Target, 2-amino-4-hydroxy-6-hydroxymethyldihydropteridine pyrophosphokinase from Verrucomicrobiota: MGLEHKMVYVALGSNLGESELTLRMAAARISDWSLEKVIGSSLWETEPLNCPPGSPSFINAVMGLNPKQGMSPESLLVDLLELEMQIGRERSGLANEPRKIDLDLISFGMETRNAESLILPHPRVFERQFVLSPLKEIAPDFILPGQNKSVTELLKDLPLDRVLKLDKLLLP

Starting nanobody: QVQLVESGGGLVQPRGSLRLSCAASGFTFPIRSMSWYRQAPGKEREMVSTIILVGGVTNYSDSVKGRFTISRDNAKNTVYLHMNSLKPEDTAVYYCNARDFGLNPWGQGTQVTVSS

Folding the sequences together gives this model.
Amino acid sequence: MGLEHKMVYVALGSNLGESELTLRMAAARISDWSLEKVIGSSLWETEPLNCPPGSPSFINAVMGLNPKQGMSPESLLVDLLELEMQIGRERSGLANEPRKIDLDLISFGMETRNAESLILPHPRVFERQFVLSPLKEIAPDFILPGQNKSVTELLKDLPLDRVLKLDKLLLP
Amino acid sequence: QVQLVESGGGLVQPRGSLRLSCAASGFTFPIRSMSWYRQAPGKEREMVSTIILVGGVTNYSDSVKGRFTISRDNAKNTVYLHMNSLKPEDTAVYYCNARDFGLNPWGQGTQVTVSS
């Protein structure tokens, strides 16, 4: 168990409003919350799940950070969701298109929650290639709390892949 | 299959009040946040209010702050929008939206009409 058992992992997704730039803007803001230099995945293009036909593809990524003292899963999730709302009020520069970003907490070290207000890790993490594929890039051997398989092994058990790795990084 | 169903819309006089409900079903664990959006004819959809489940944090657009209140009832898996001091500018279809780790379902909307 390397540094992954101490790291916090965050998922990022966007399908509107200069998606690649929006992810990079969010990652820069989240990087300010880390005690040390953050780690970021590549950008990944994902086919939309459970969306109307013709919906734009998502651009997804994952980042890892070291929590500052006093940070908790609860406080970080609030900060992530507030940042999501702040970005959602912004317009892209050239196209004047609304920005949209989805931010969520994958894991917070080895912490677990099973409360009315929060389940951590979220059960859907183990079912989502758009999370596990970028997470494998930065933490392939990590065993998420409550699992006995690494990220790499979990990804093998999923059905056919609908994700494409782009030749672009979340953190340039 | 997850579903959001809005109700409580209708016709109301200026300075009147309404309560909208959004009932969520098909979720097996806590939703991250729930939001109300609205869309008037010929206008872009805009955020009205959001409640973040963890911590109970609420947010409001400037146009409704002080007049609208978002609340939740976890026992009924329902979110409410209490609308007071309604204005003709509040006339719109109101949509419920949820955020739940990669799921962003929308309701079908409920019409609110504020007339003289």

The site spans a helical face of the target (Glu74 to Met85), a strand carrying Asp102 and Asp104, and the stretch from Glu116 to Arg128. At the start, the binder's CDR2 lies on the helix, CDR1 reaches mainly from Glu116 to Arg124, and CDR3 meets Glu84, the strand, His122 and Arg124. Numbering is sequential along each chain. Nothing here has been made or assayed, so structures and binding effects alike are computed. Each design is built on the best so far, the incumbent.

The first design combines R99Y and F101V, and the predicted result is a large loss of binding relative to the starting nanobody. The binder's Arg99 originally forms a salt bridge with the target's Glu84, while Phe101 rests against Asp104, Ile106, His122, Val125 and Val131. The mutant cannot be placed reliably, so its contacts are unknown. Removing the charge, shrinking the ring to valine, or both could be responsible.

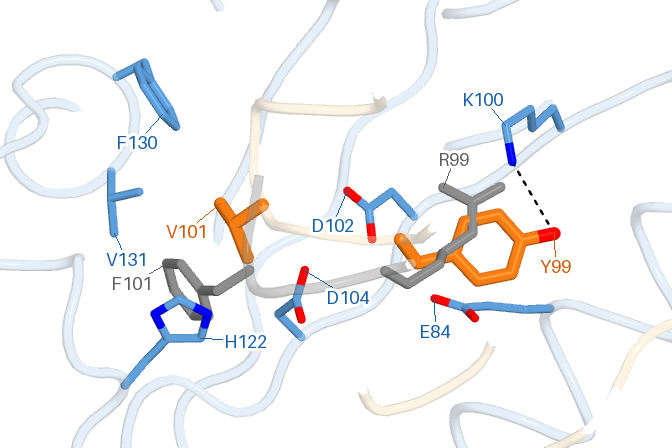
R99Y and F101V near the target's Glu84, Asp104 and His122, with old side chains gray, new ones orange and target residues blue. The close-ups each come from a single predicted structure, whose polar contacts are dashed; a bond that most other predictions lack is treated as absent in the text.

With F29R, predicted binding goes down sharply. The binder's Phe29 lies against the target's Ile119, His122, Pro123 and Arg124. Arginine keeps only Pro123 and Arg124, bringing its positive charge close to another, and the binder shifts. Repulsion and lost packing are both plausible causes.

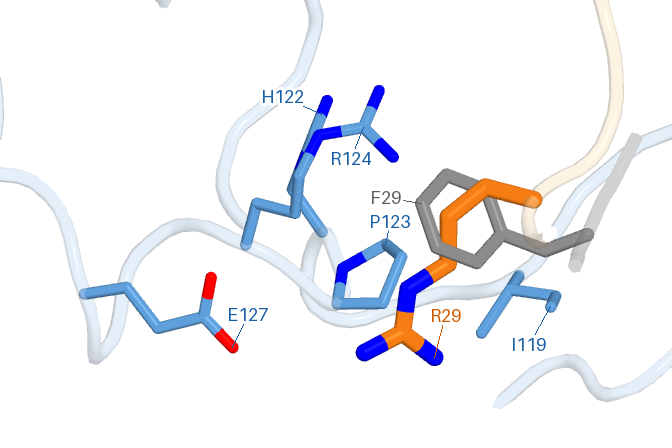
F29R with the target's Ile119, His122, Pro123 and Arg124.

The P30L variant's affinity is estimated to be lower than the incumbent's. The binder's Pro30 sits along the target's Glu116 to Ile119, whereas leucine meets Arg124 in a shifted pose, and the binder's Asp100 loses its hydrogen bond to His122. Proline's compact ring may help seat this version of CDR1.

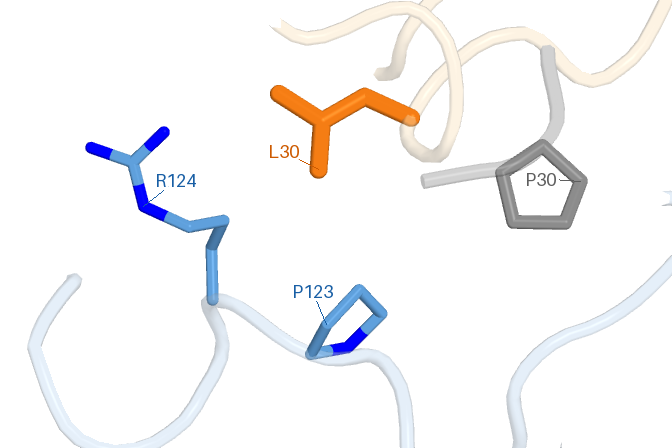
P30L near the target's Pro123 and Arg124, with the old binder overlaid on the new pose.

The binder bearing R32Q and N104R is predicted to stick better than the incumbent. Gln32 keeps the old arginine's contact with the target's Leu77 but gives up its salt bridge to Asp104. At binder position 104, asparagine's hydrogen bond to the target's Asp102 gives way to arginine's salt bridges with both Asp102 and Glu84. A long cation suits that acidic patch, although neither mutation is tried alone. Both are carried forward in the new incumbent.

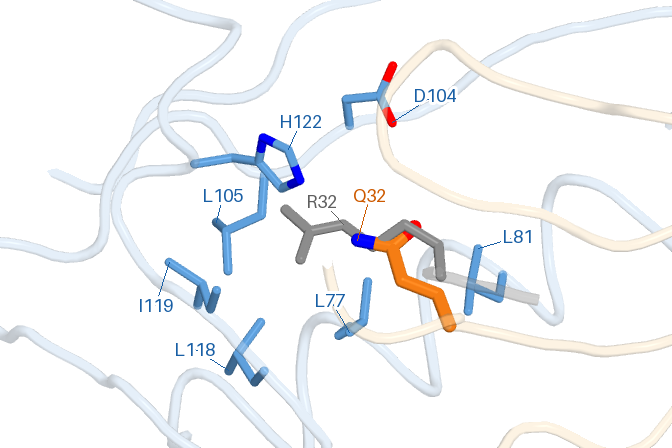
R32Q with the target's Leu77, Leu81 and Asp104.

Against this incumbent, P30R loses heavily on predicted affinity. Proline contacts the target's Glu116, Ser117 and Ile119, while arginine only grazes Glu116 and forms no salt bridge with it. The binder's neighboring Phe29 also leaves His122. Close packing seems more useful here than a nominally complementary charge.

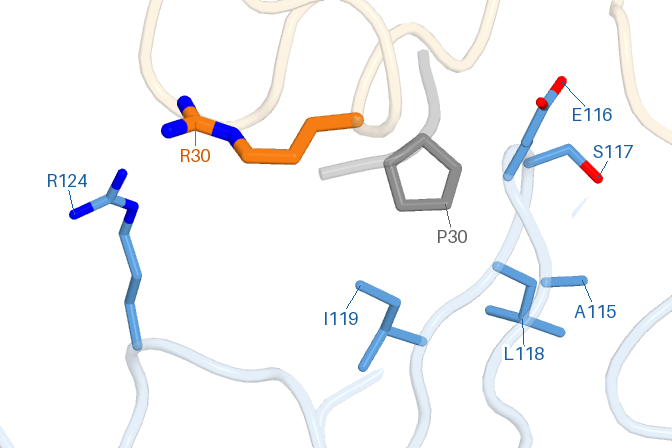
P30R beside the target's Glu116, Ser117 and Ile119.

For L103P, the computed result is a loss of binding. The binder's Leu103 only brushes the target's Arg124, and proline makes no lasting contact, so little is lost directly. However, the binder's Asp100 no longer hydrogen-bonds to His122, which suggests that proline's restricted backbone disturbs CDR3.

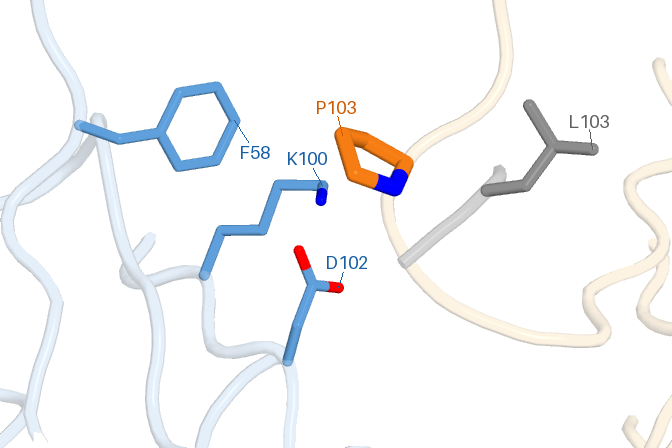
L103P near the target's Phe58, Lys100 and Asp102, with the old binder overlaid on the new pose.

With F101K, predicted binding drops steeply. In the incumbent, the binder's Phe101 nestles among the target's Asp104, His122, Arg124 and Val125. Lysine finds no stable partner, and the binder's Asp100 loses both His122 and its salt bridge to Arg124. A flexible cation is probably a poor substitute for a ring in this partly hydrophobic spot beside an arginine.

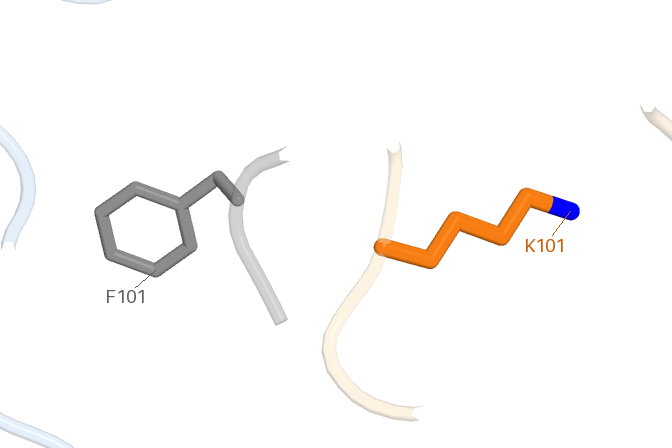
F101K with the old binder overlaid on the new pose and no target residue near enough to draw.

The V54Y variant's affinity is estimated to fall below the incumbent's. The binder's Val54 touches the target's Glu74, Leu77 and Ser117. Tyrosine trades Leu77 for Val78, and the binder's Pro30 comes off Ser117. The ring may be too bulky where CDR1 and CDR2 meet on the target.

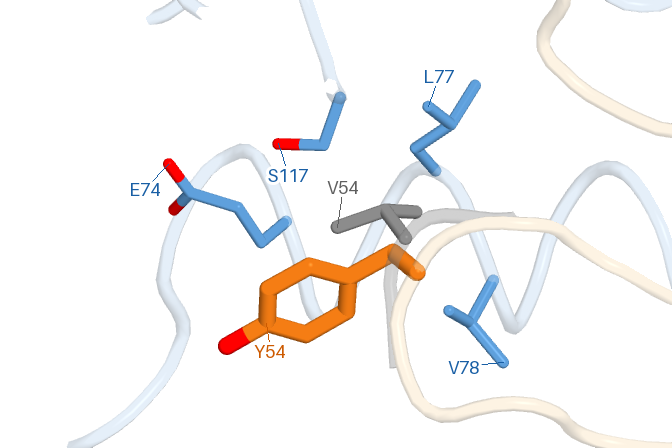
V54Y among the target's Glu74, Leu77, Val78 and Ser117.

The binder bearing F101H is expected to stick about as well as the incumbent. Histidine retains the target's His122 and Arg124, gives up Asp104 and Val125, and adds Pro123 and a backbone hydrogen bond to Arg128. A flat ring, even a polar one, apparently serves here. The incumbent keeps phenylalanine.

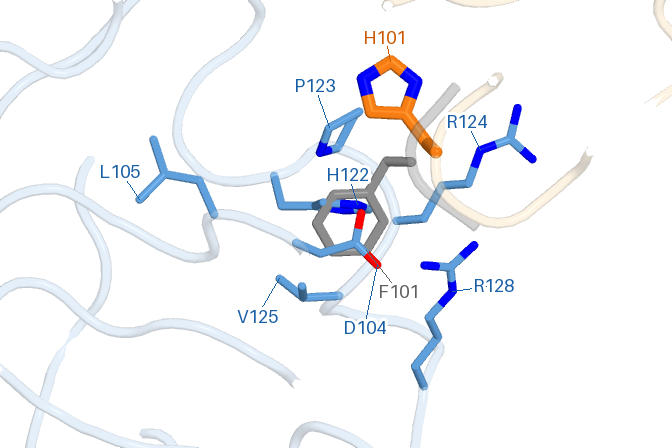
F101H with the target's His122, Pro123, Arg124 and Arg128.

Against the incumbent, F29M with I52H loses badly on predicted affinity. The binder's Phe29 covers the target's His122, Pro123 and Arg124, but methionine merely skims Arg124. The binder's Ile52 spans Val78, Leu81 and Met85, while histidine keeps only Leu81. Packing thins in both places, so either mutation could be costly.

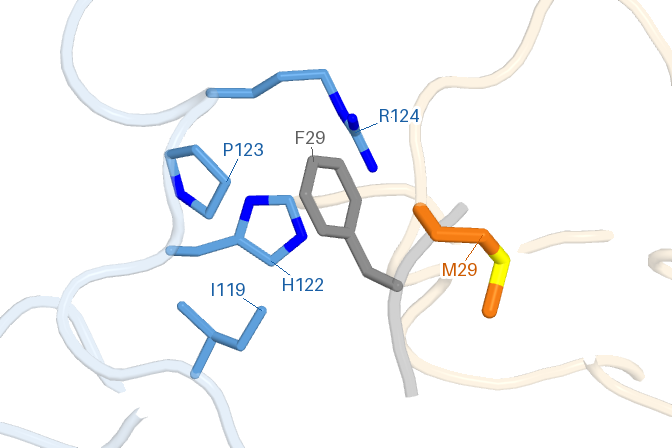
F29M near the target's His122, Pro123 and Arg124.

For I52L with G102Y, the predicted result is weaker binding. Leu52 holds the target's Val78 and Leu81 but misses Met85. The binder's Gly102 hardly reaches the target, whereas tyrosine lies against Arg124, Glu127, Arg128 and Phe130 and hydrogen-bonds to Glu127. Meanwhile, the binder's Pro30 and Val54 leave Ser117, and Gln32 leaves Leu77. These losses may outweigh the new surface, but the two mutations cannot be separated.

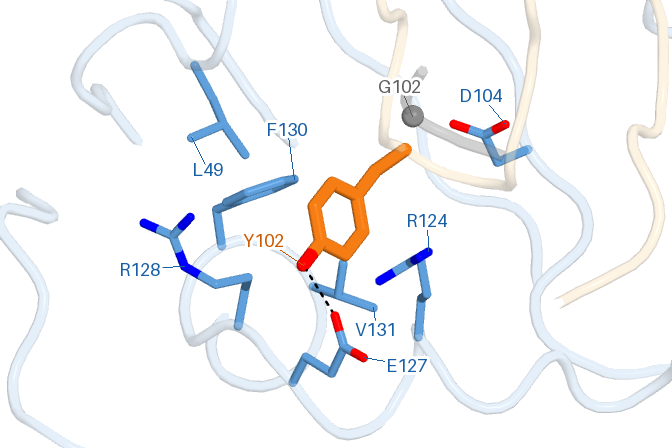
G102Y with the target's Arg124, Glu127, Arg128 and Phe130.

With F101M, predicted binding goes down. Methionine keeps phenylalanine's partners, extends to the target's Arg128, Phe130 and Val131, and adds a backbone hydrogen bond to Asp104. Those contacts do not explain the loss, though the binder's Phe29, Ile52 and Val54 each give up some packing. Taken with histidine and lysine, this suggests a preference for a rigid ring over a flexible chain.

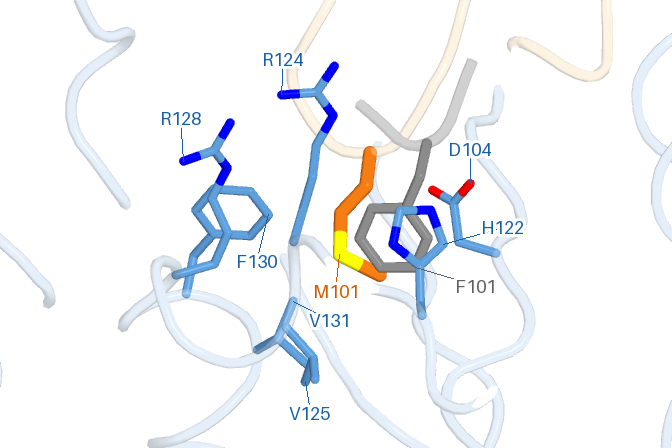
F101M among the target's Asp104, His122, Val125, Phe130 and Val131.

The G55L variant's affinity is estimated to be higher than the incumbent's. The binder's Gly55 has no persistent contact, while leucine settles against the target's Glu74 and Val78 with no loss seen elsewhere. It probably extends CDR2's hydrophobic cover of the helix. G55L joins R32Q and N104R in the new incumbent.

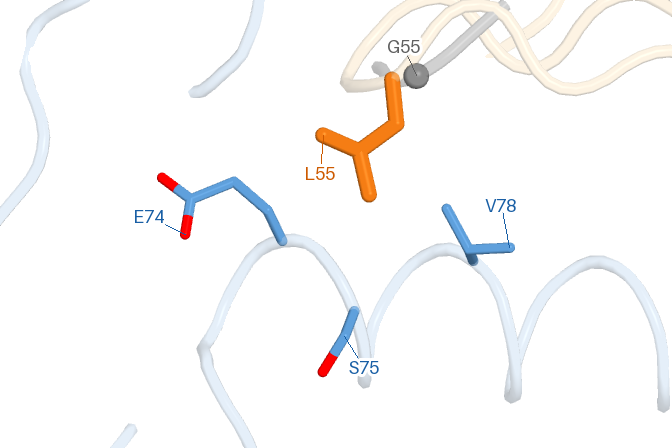
G55L beside the target's Glu74, Ser75 and Val78.

The binder bearing L53G and L55I is predicted to stick far worse than that incumbent. Glycine removes Leu53's light touch on the target's Ser117, and Ile55 only skims Glu74 and Val78, where leucine packs. The binder's Ile52 also leaves Val78. Added flexibility at 53 or branching next to the backbone at 55 could each unsettle CDR2.

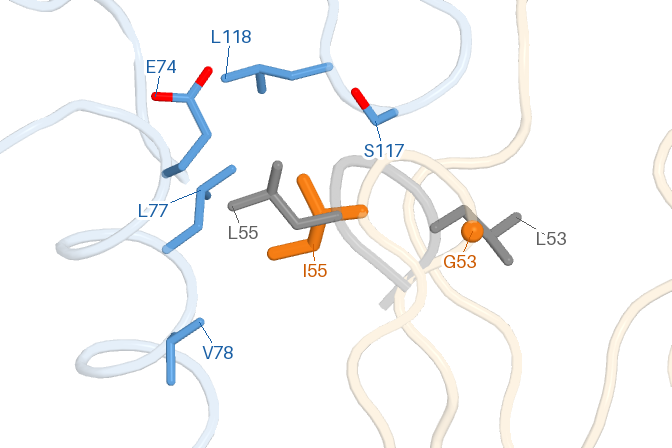
L53G and L55I near the target's Glu74, Val78 and Ser117, with the old binder overlaid on the new pose.

Against the incumbent, F29L with P30L roughly ties on predicted affinity. Leu29 abandons phenylalanine's patch and just brushes the target's Glu116 and Ile119. Leu30 gives up proline's Glu116 and Ser117 but covers Ile119, His122 and Pro123, partly taking over Phe29's role. That handover may explain why P30L is tolerated here but not alone in the earlier background. Neither mutation is kept.

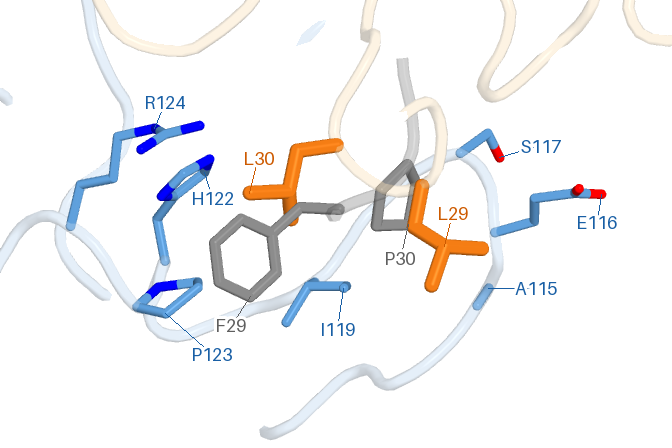
F29L and P30L with the target's Glu116, Ile119, His122 and Pro123.

For S33T with G102H, the computed result is approximate parity. Thr33 firms up serine's faint contact with the target's Leu81, and the binder's His102 packs against and hydrogen-bonds to Arg124, which glycine does not. Possibly offsetting this, the binder's Phe29 leaves His122, Gln32 leaves Leu77, and Glu44 loses its salt bridge to Arg91. The incumbent stands.

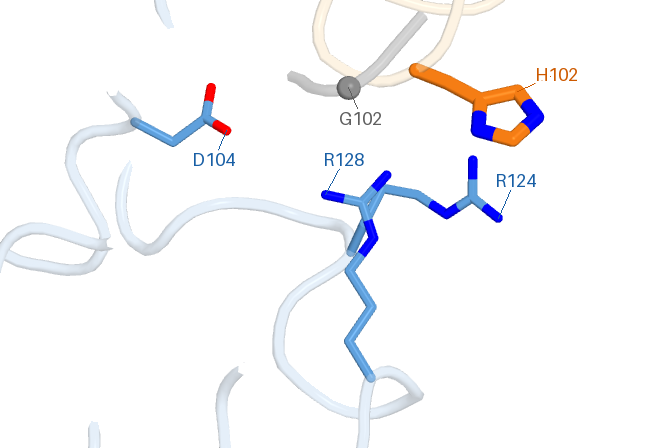
G102H near the target's Asp104, Arg124 and Arg128.

With F29P, predicted binding falls a long way. Proline loses phenylalanine's hold on the target's His122, Pro123 and Arg124 and only grazes Ile119. The binder shifts, and its Thr28 moves onto Pro123 and Arg124, evidently without making up the difference. Both the missing aromatic surface and the constrained backbone may contribute.

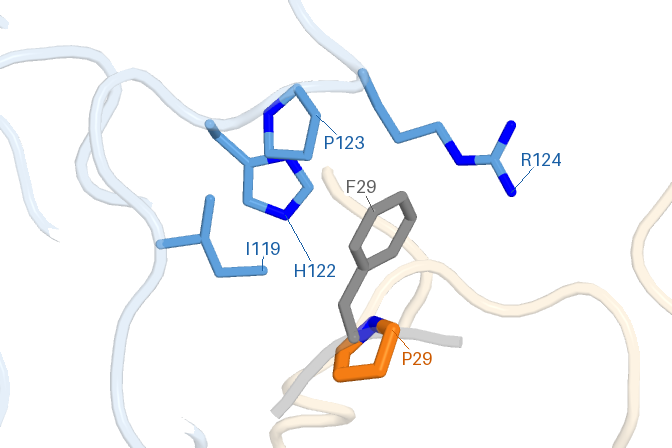
F29P with the target's Ile119, His122, Pro123 and Arg124.

The affinity of the variant with D100N and L103M is estimated to be lower than the incumbent's. The binder's Asp100 hydrogen-bonds to the target's His122 and pairs with Arg124, and neutral asparagine keeps neither interaction. Met103 lies closer against Arg124 than leucine does. The lost charge is a plausible cause, but it is not tested separately.

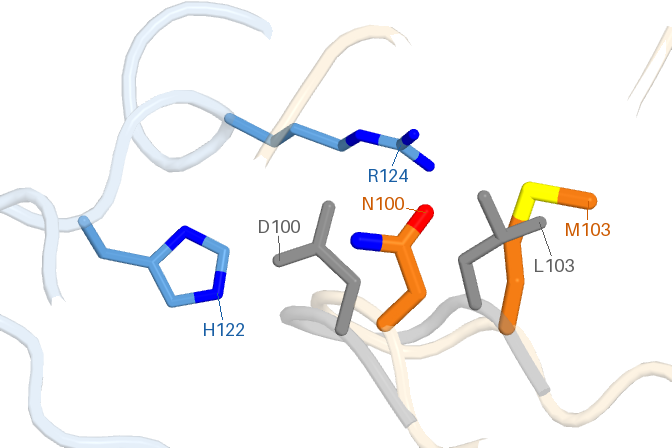
D100N and L103M beside the target's His122 and Arg124.

The best design overall carries R32Q, G55L and N104R. It is predicted to bind far better than the starting nanobody, with a confidently modelled interface.

Its sequence: QVQLVESGGGLVQPRGSLRLSCAASGFTFPIQSMSWYRQAPGKEREMVSTIILVLGVTNYSDSVKGRFTISRDNAKNTVYLHMNSLKPEDTAVYYCNARDFGLRPWGQGTQVTVSS

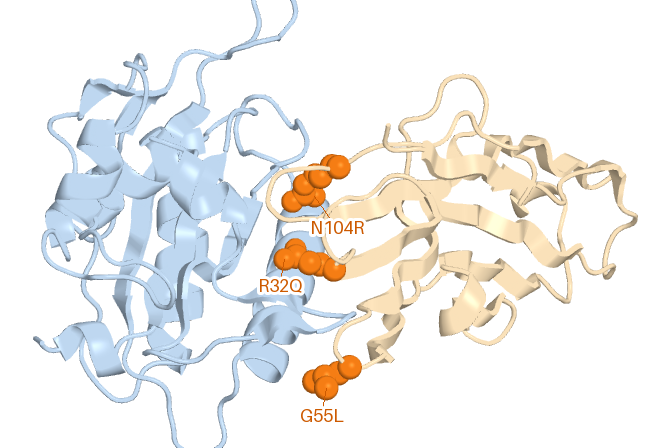
The final complex, with the target pale blue, the binder pale orange and side chains that differ from the start as orange spheres.

On the target's helix, the predictions favor aliphatic side chains: the binder's Ile52, Val54, Leu55 and Val57 together cover Leu77, Val78 and Leu81. Leucine at 55 is the one mutation shown to improve predicted binding by itself. At the acidic patch they favor positive charge, with the binder's Arg99 pairing with the target's Glu84 and Asp104, and Arg104 with Glu84 and Asp102. The support for Arg104 comes only in company with Gln32.

Around the target's His122 and Arg124, the predictions favor an acid at binder position 100 and a ring, phenylalanine or histidine, at 101. CDR1 should supply nonpolar packing from Ile119 to Pro123, through Phe29 with Pro30 or a pair of leucines. They disfavor arginine at binder positions 29 and 30, lysine or methionine at 101, proline at 29 or 103, and tyrosine at 54. Extra contacts at one position are no guarantee of a predicted gain, especially when packing loosens elsewhere.